A binder for this site has to satisfy several kinds of chemistry at once: charged side chains that are costly to bury without a partner, loops with exposed backbone, and aromatic and aliphatic surfaces. The site belongs to an FHA domain-containing protein from Amycolatopsis orientalis, and the binder is a nanobody. All structures here are computed models of the pair, and every binding outcome is a prediction drawn from them.

Target sequence: MSDEGRSDPDPLAHTSRTVSAPVPRPSEEPQAAAPVIPRPGATLNIVRGPGIQEPVTIELTKDTTVVGRHPSSDVVLNDPTVSRHHIELRRSGGEVVITDLGSLNGTYVNRIPMDRRVLADGDMVWVGRYRLLFRSGE

Starting nanobody: QVQLQESGGGLVQPGGSLRLSCAASGFTLGSYLMRWYRQAPGEEREFVAFIDKGGGRTNYADSVKGRFTISRDNGKNTLYLQMNSLKPEDTAVYFCVALLAPGSNSWGQGTQVTVSS

Numbering is sequential along each chain, with no antibody scheme. At the start, nanobody L33 and L99 rest against target P113, while R35 and R57 form salt bridges with target D100 and D115, respectively. Framework residues Y37, R45 and F47 meet the target's G102–L104 loop, and CDR3 residues A101, P102 and N105 gather around target Y108. Each round makes substitutions in the baseline, the best nanobody so far, and is compared with it.

Q: Round 1 tries R35K/F50R, in CDR1 and CDR2. What happens?

A: The predicted effect is strongly negative. In the baseline, R35 pairs with target D100 and hydrogen-bonds to the target's S103 backbone, while F50 lies against target D115. The variant cannot be placed reliably. Lysine keeps the charge but may not reproduce arginine's spread of hydrogen bonds, though either substitution could be responsible.

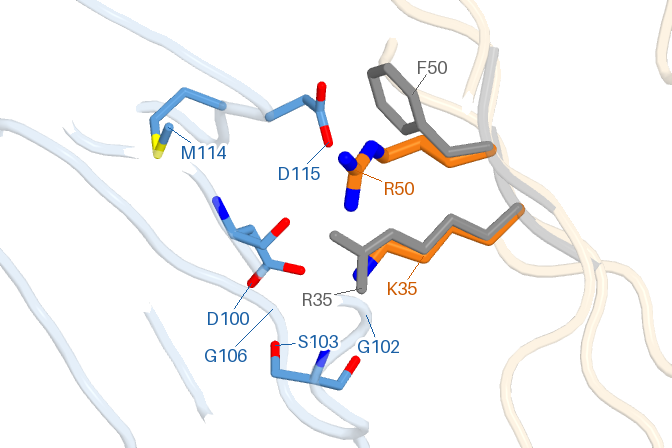
R35K/F50R on the earlier pose near target D100, S103 and D115, with old side chains gray, new ones orange and target residues blue. Dashes in these pictures mark polar contacts in a single prediction; a bond that most other predictions lack is treated as absent in the text.

Q: How does R57Q/N59D, both in CDR2, fare in round 2?

A: It brings a large predicted loss. R57 offers a salt bridge to target D115 and a hydrogen bond to the target's R116 backbone, and N59 only grazes D115. No dependable pose emerges. Removing a positive charge and adding a negative one beside an aspartate plausibly creates repulsion.

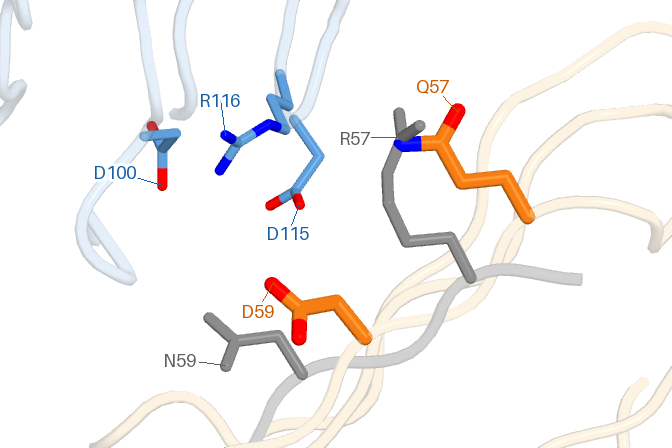
R57Q/N59D near target D100, D115 and R116.

Q: What does R57V/G103K do in round 3?

A: The variant is far less likely to bind, by the model, and its pose is uncertain. Valine cannot supply R57's salt bridge to target D115. Nanobody G103 has no lasting target contact, but glycine may allow a CDR3 turn that lysine resists. The two effects cannot be separated.

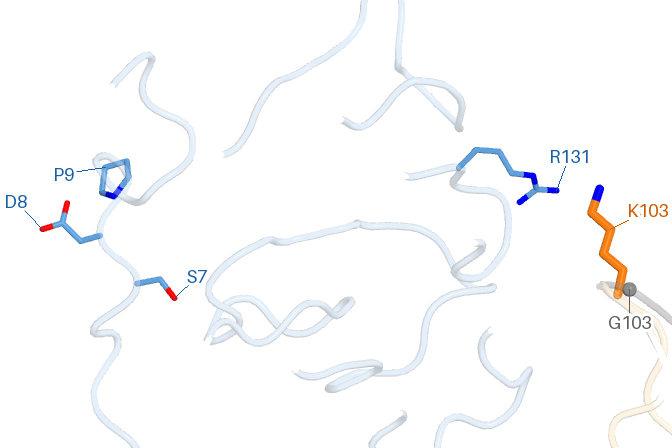
G103K with target S7, D8, P9 and R131.

Q: Round 4 tests F50N alone. What is the result?

A: This is a large predicted gain, and F50N enters the baseline. Both side chains lie against target D115, and a small polar amide may be a better neighbor for a carboxylate than a phenyl ring. The contacts explain little, however: the only new one brings nanobody D52 near the like-charged D115.

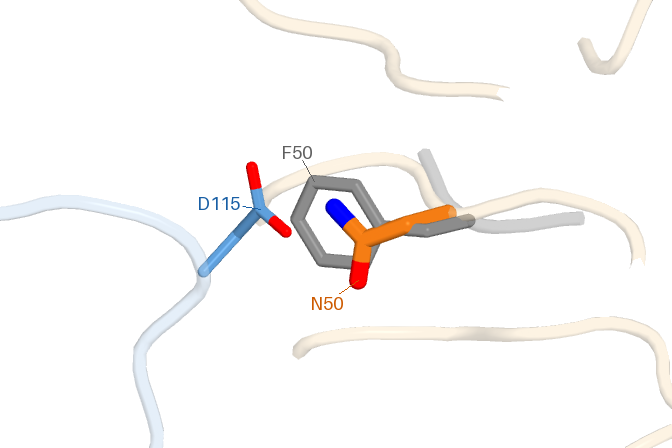
F50N beside target D115.

Q: What follows from L33V/P102Q, in CDR1 and CDR3, in round 5?

A: A large loss is predicted. L33 covers target P113 and M114, and P102 sits against target Y108, R111 and W126, whereas the variant finds no trustworthy placement. Valine shortens one nonpolar contact and glutamine replaces a rigid ring with a flexible polar chain, so either patch may suffer.

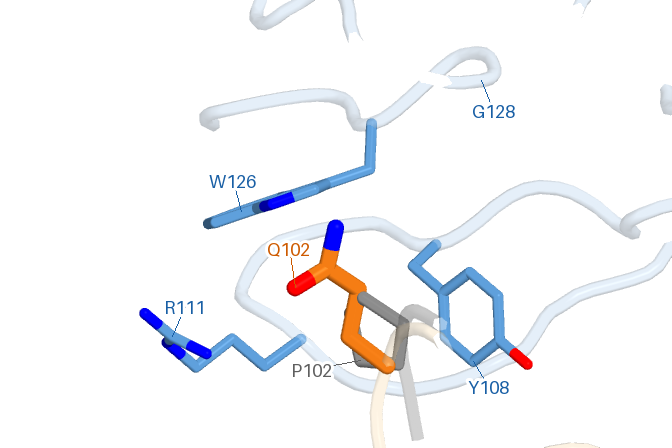
P102Q on the earlier pose, with target Y108, R111 and W126.

Q: Round 6 introduces L33M/M34N in CDR1. How does it compare?

A: The predicted effect is positive, and both substitutions are carried forward. M33 keeps leucine's contacts with target P113 and M114 and also reaches D115, as a longer, flexible chain can. Nanobody N50 leaves D115, and the unfavorable approach of D52 disappears. Position 34 makes no steady contact before or after, but an indirect contribution remains possible.

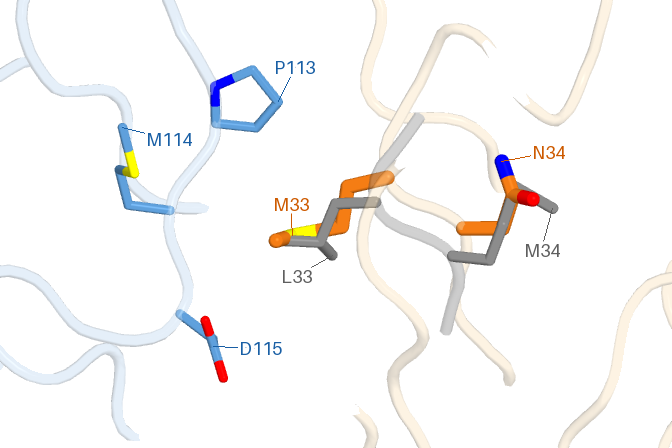
L33M/M34N with target P113, M114 and D115.

Q: What is the effect of N105D, in CDR3, in round 7?

A: The model makes this nanobody much less likely to bind. Nanobody N105 hydrogen-bonds to target Y108 and to the backbone of the target's own N105. Aspartate keeps only the Y108 bond. It has nearly the same shape but adds a charge and lacks the amide's donor group, which the backbone contact probably needs.

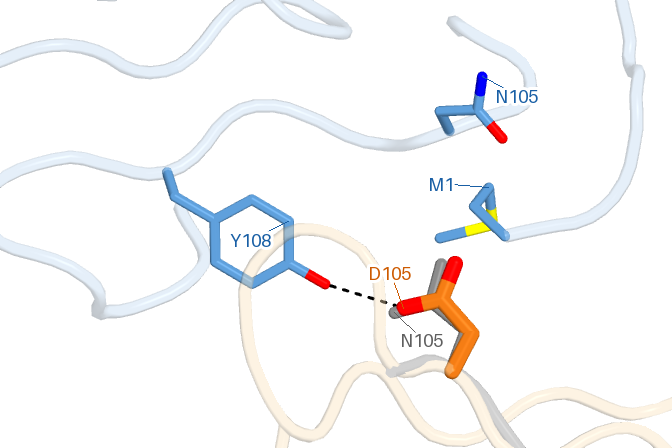
N105D with target M1, N105 and Y108, the old binder laid onto the new pose.

Q: How does N59L turn out in round 8?

A: It gives a predicted loss. Asparagine and leucine both just brush target D115, so the contacts offer no clear explanation. A polar group may simply suit the edge of an acidic patch better.

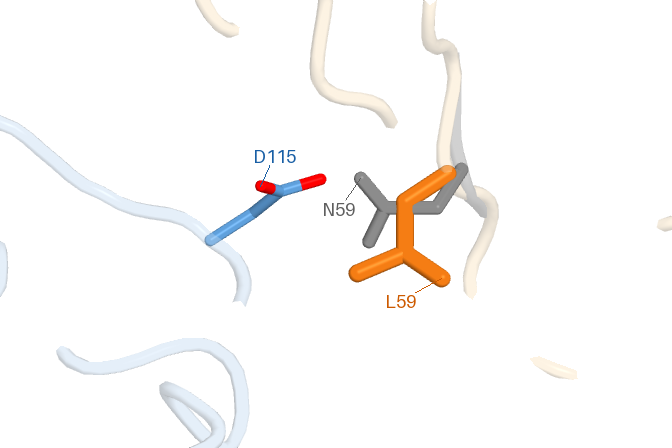
N59L near target D115.

Q: Round 9 makes N105G. What does the model say?

A: The effect is predicted to be strongly negative. Glycine loses the hydrogen bonds to both target Y108 and the target's N105 backbone. The pose moves, bringing nanobody R57 near the like-charged target R116. Together with N105D, this suggests that the complete amide helps hold CDR3 in place.

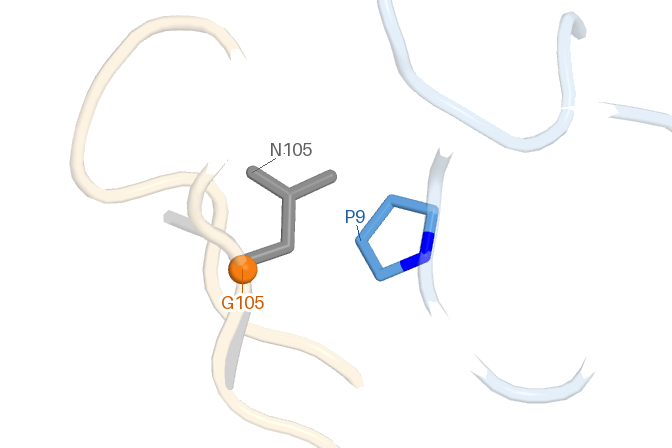
N105G with target P9, the old binder laid onto the new pose.

Q: Where does R57F/N59A stand in round 10?

A: It is less likely to bind, by the model. F57 rests against target D115 where arginine forms a salt bridge, and A59, like asparagine, hardly meets it. A baseline salt bridge between framework E44 and target R84 also goes. More nonpolar surroundings may suit D115 poorly, but neither substitution is isolated.

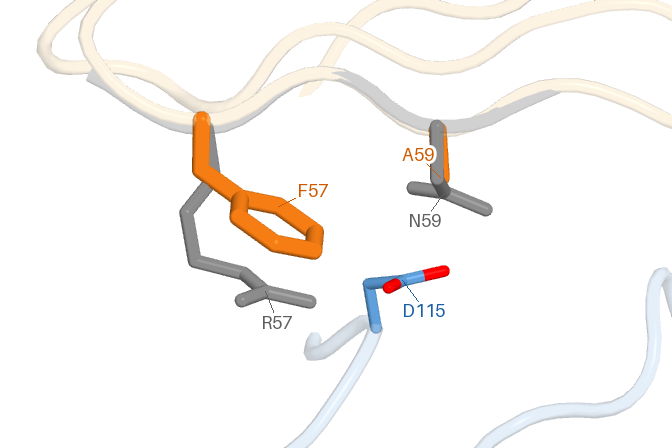
R57F/N59A near target D115, the old binder laid onto the new pose.

Q: Round 11 combines R57S/L99F, in CDR2 and CDR3. What comes of it?

A: The pair yields a predicted gain and joins the baseline. Where L99 touches only target P113, the broader F99 ring also lies against target N105, G106 and Y108. S57 gives up the salt bridge with target D115, but the pose shifts so that nanobody R35 pairs with D115 as well as D100, and N50 returns to D115. The bridge from E44 to target R84 is lost. Wider packing and the reorganized charges may outweigh these costs, though neither substitution can be credited alone.

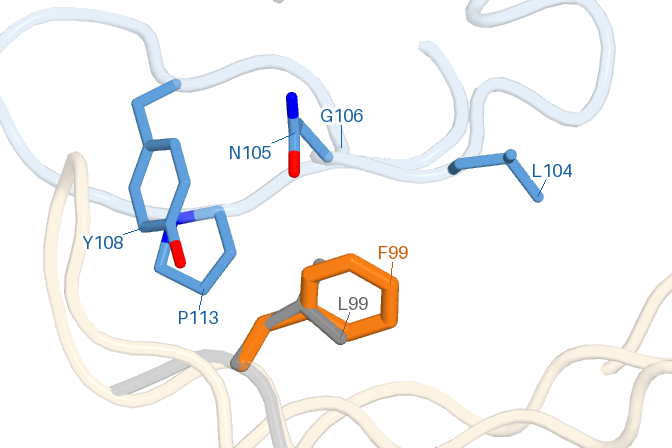
L99F with target N105, G106, Y108 and P113.

Q: What happens with P102T in round 12?

A: Here the predicted effect is negative. Proline nestles against target Y108, R111 and W126, while threonine keeps no steady contact. Nanobody F99 and A101 lose their hold on Y108, and nanobody N105 loses its bond to the target backbone. Proline therefore seems both to pack against the aromatic rings and to shape CDR3 for its neighbors.

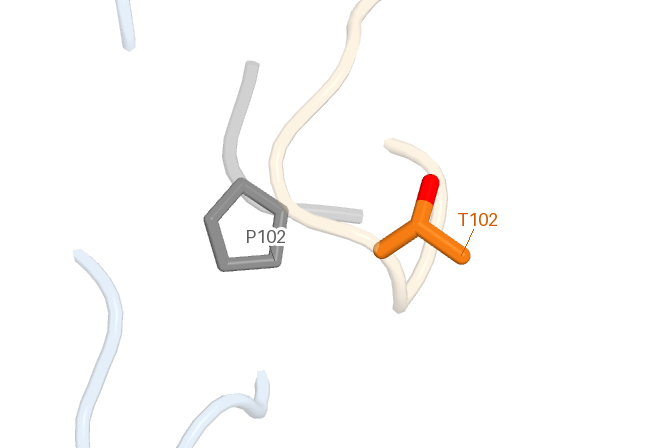
P102T, the old binder laid onto the new pose, with no target residue close enough to draw.

Q: Round 13 tries N50K/P102S. How does it do?

A: The outcome is a large predicted loss, despite new polar contacts. K50 adds a salt bridge to target D115, and S102 makes a backbone-to-backbone hydrogen bond with target R111. Nanobody Y37 bonds to the target's G102 backbone, and E44 meets target R69 and R84. However, proline's packing is gone, along with the F99 and A101 contacts to target Y108. The resemblance to P102T suggests that this patch matters more, though K50 may also do harm.

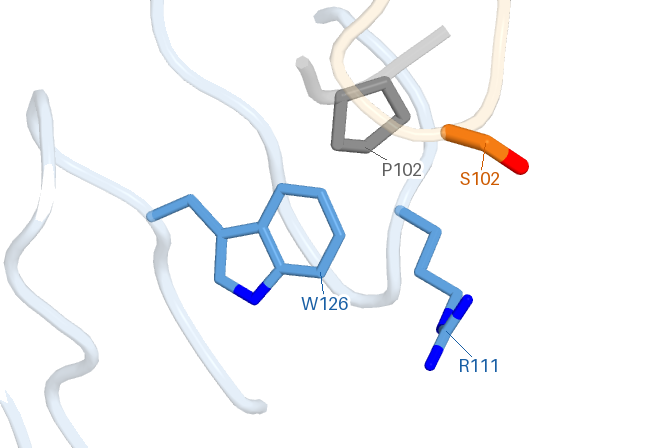
P102S with target R111 and W126, the old binder laid onto the new pose.

Q: What does R35N/A101V produce in round 14?

A: By the model, binding becomes far less likely, and no reliable pose is found. Short, neutral asparagine cannot replace R35's salt bridges to target D100 and D115. A101 bonds to target Y108 through its backbone, which valine could also do, though its branched side chain might crowd the loop. Either change may contribute.

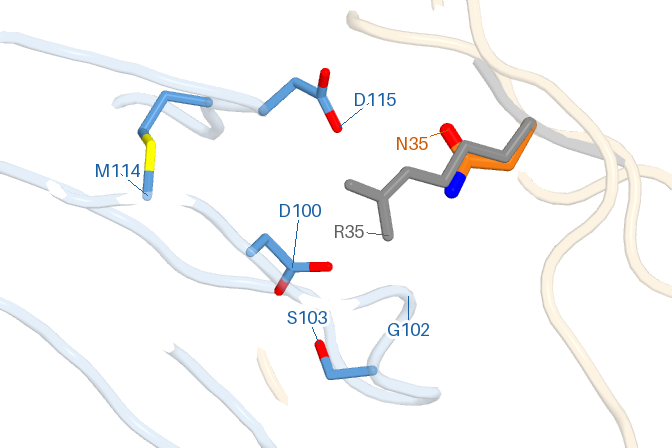
R35N on the earlier pose, with target D100, S103 and D115.

Q: How does R35P fare in round 15?

A: Its predicted effect is strongly negative, with no convincing placement on the target. Proline removes the charge that serves target D100 and D115 and may also distort the nanobody's backbone. The earlier lysine and asparagine variants, although paired with other substitutions, are consistent with a preference for arginine here.

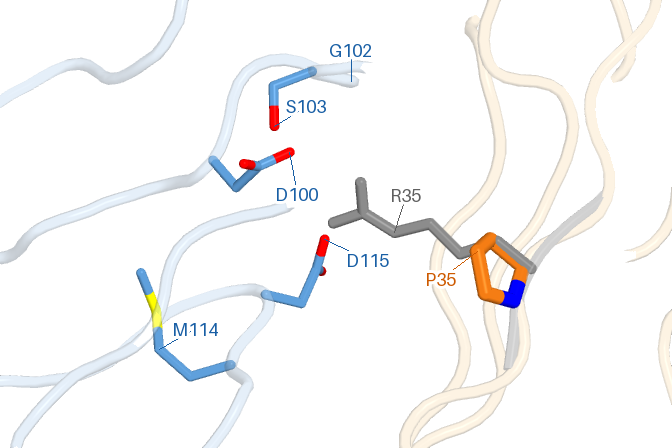
R35P on the earlier pose, with target D100, S103 and D115.

Q: Round 16 tests F99K. What is the result?

A: A large predicted loss follows. Lysine still touches target P113 and bonds to the target's L104 backbone, but gives up the ring's packing on target N105, G106 and Y108. As the pose shifts, M33 leaves target D115 and P102 leaves target R111, while E44 regains target R84. A broad nonpolar face appears to fit here better than a slender charged chain.

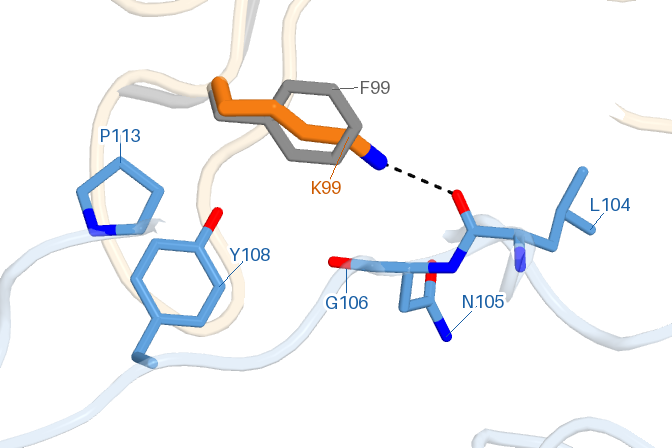
F99K with target L104, Y108 and P113, the old binder laid onto the new pose.

Q: What is the outcome of M33T/P102L in round 17?

A: This variant is much less likely to bind, by the model, and has no dependable pose. Threonine probably lacks methionine's reach across target P113, M114 and D115. Leucine is nonpolar but cannot constrain the loop as proline does against target Y108, R111 and W126. Their shares of the loss are unknown.

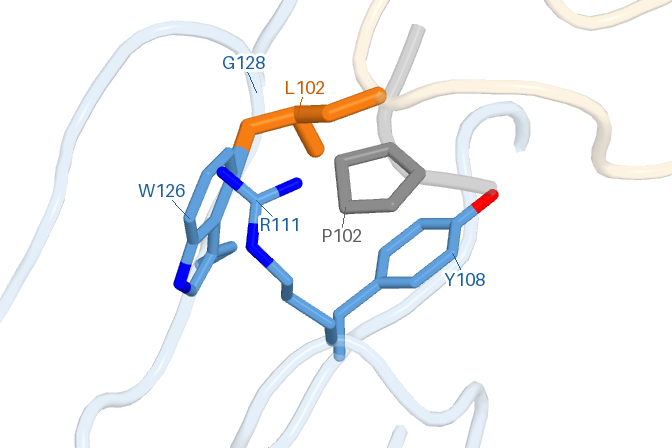
P102L with target Y108, R111 and W126.

The best design overall is the round 11 baseline, carrying L33M/M34N/F50N/R57S/L99F. It represents a large predicted gain over the start, and its interface is modeled with confidence.

Final nanobody: QVQLQESGGGLVQPGGSLRLSCAASGFTLGSYMNRWYRQAPGEEREFVANIDKGGGSTNYADSVKGRFTISRDNGKNTLYLQMNSLKPEDTAVYFCVAFLAPGSNSWGQGTQVTVSS

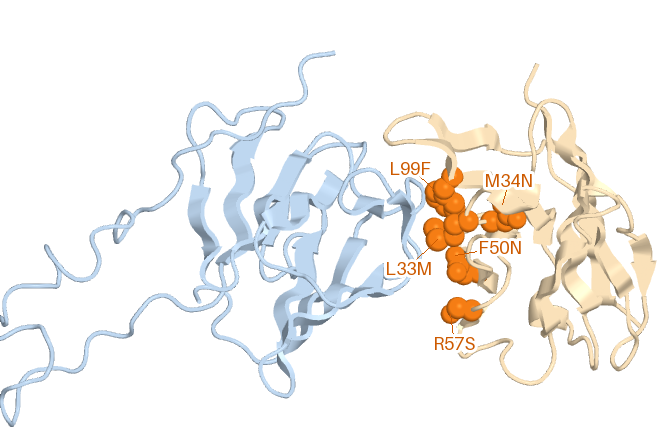
The final complex, with the target pale blue, the binder pale orange and the side chains that differ from the start as orange spheres.

Around the target's Y108, P113 and W126, the predictions favor close packing and a well-shaped CDR3: phenylalanine at nanobody position 99, proline at 102, a backbone hydrogen bond from A101, and an asparagine at 105 that bonds to both Y108 and the target backbone. Methionine at nanobody position 33, tested together with N34, spans target P113 to D115.

At target D100 and D115, the predictions favor arginine at nanobody position 35, with small neutral polar neighbors: N50 packs against D115, and N59 hydrogen-bonds to it in the final model. Arginine at 57 is dispensable in the design carrying F99. Framework Y37, R45, F47 and W107 cover the target's G102–L104 loop, although no round substitutes them.

The predictions argue against replacing nanobody R35, P102 or N105, putting lysine at 99, or bringing acidic or bulky nonpolar groups to positions 50 and 59 beside target D115. Extra salt bridges do not make up for lost packing around target Y108 in these models.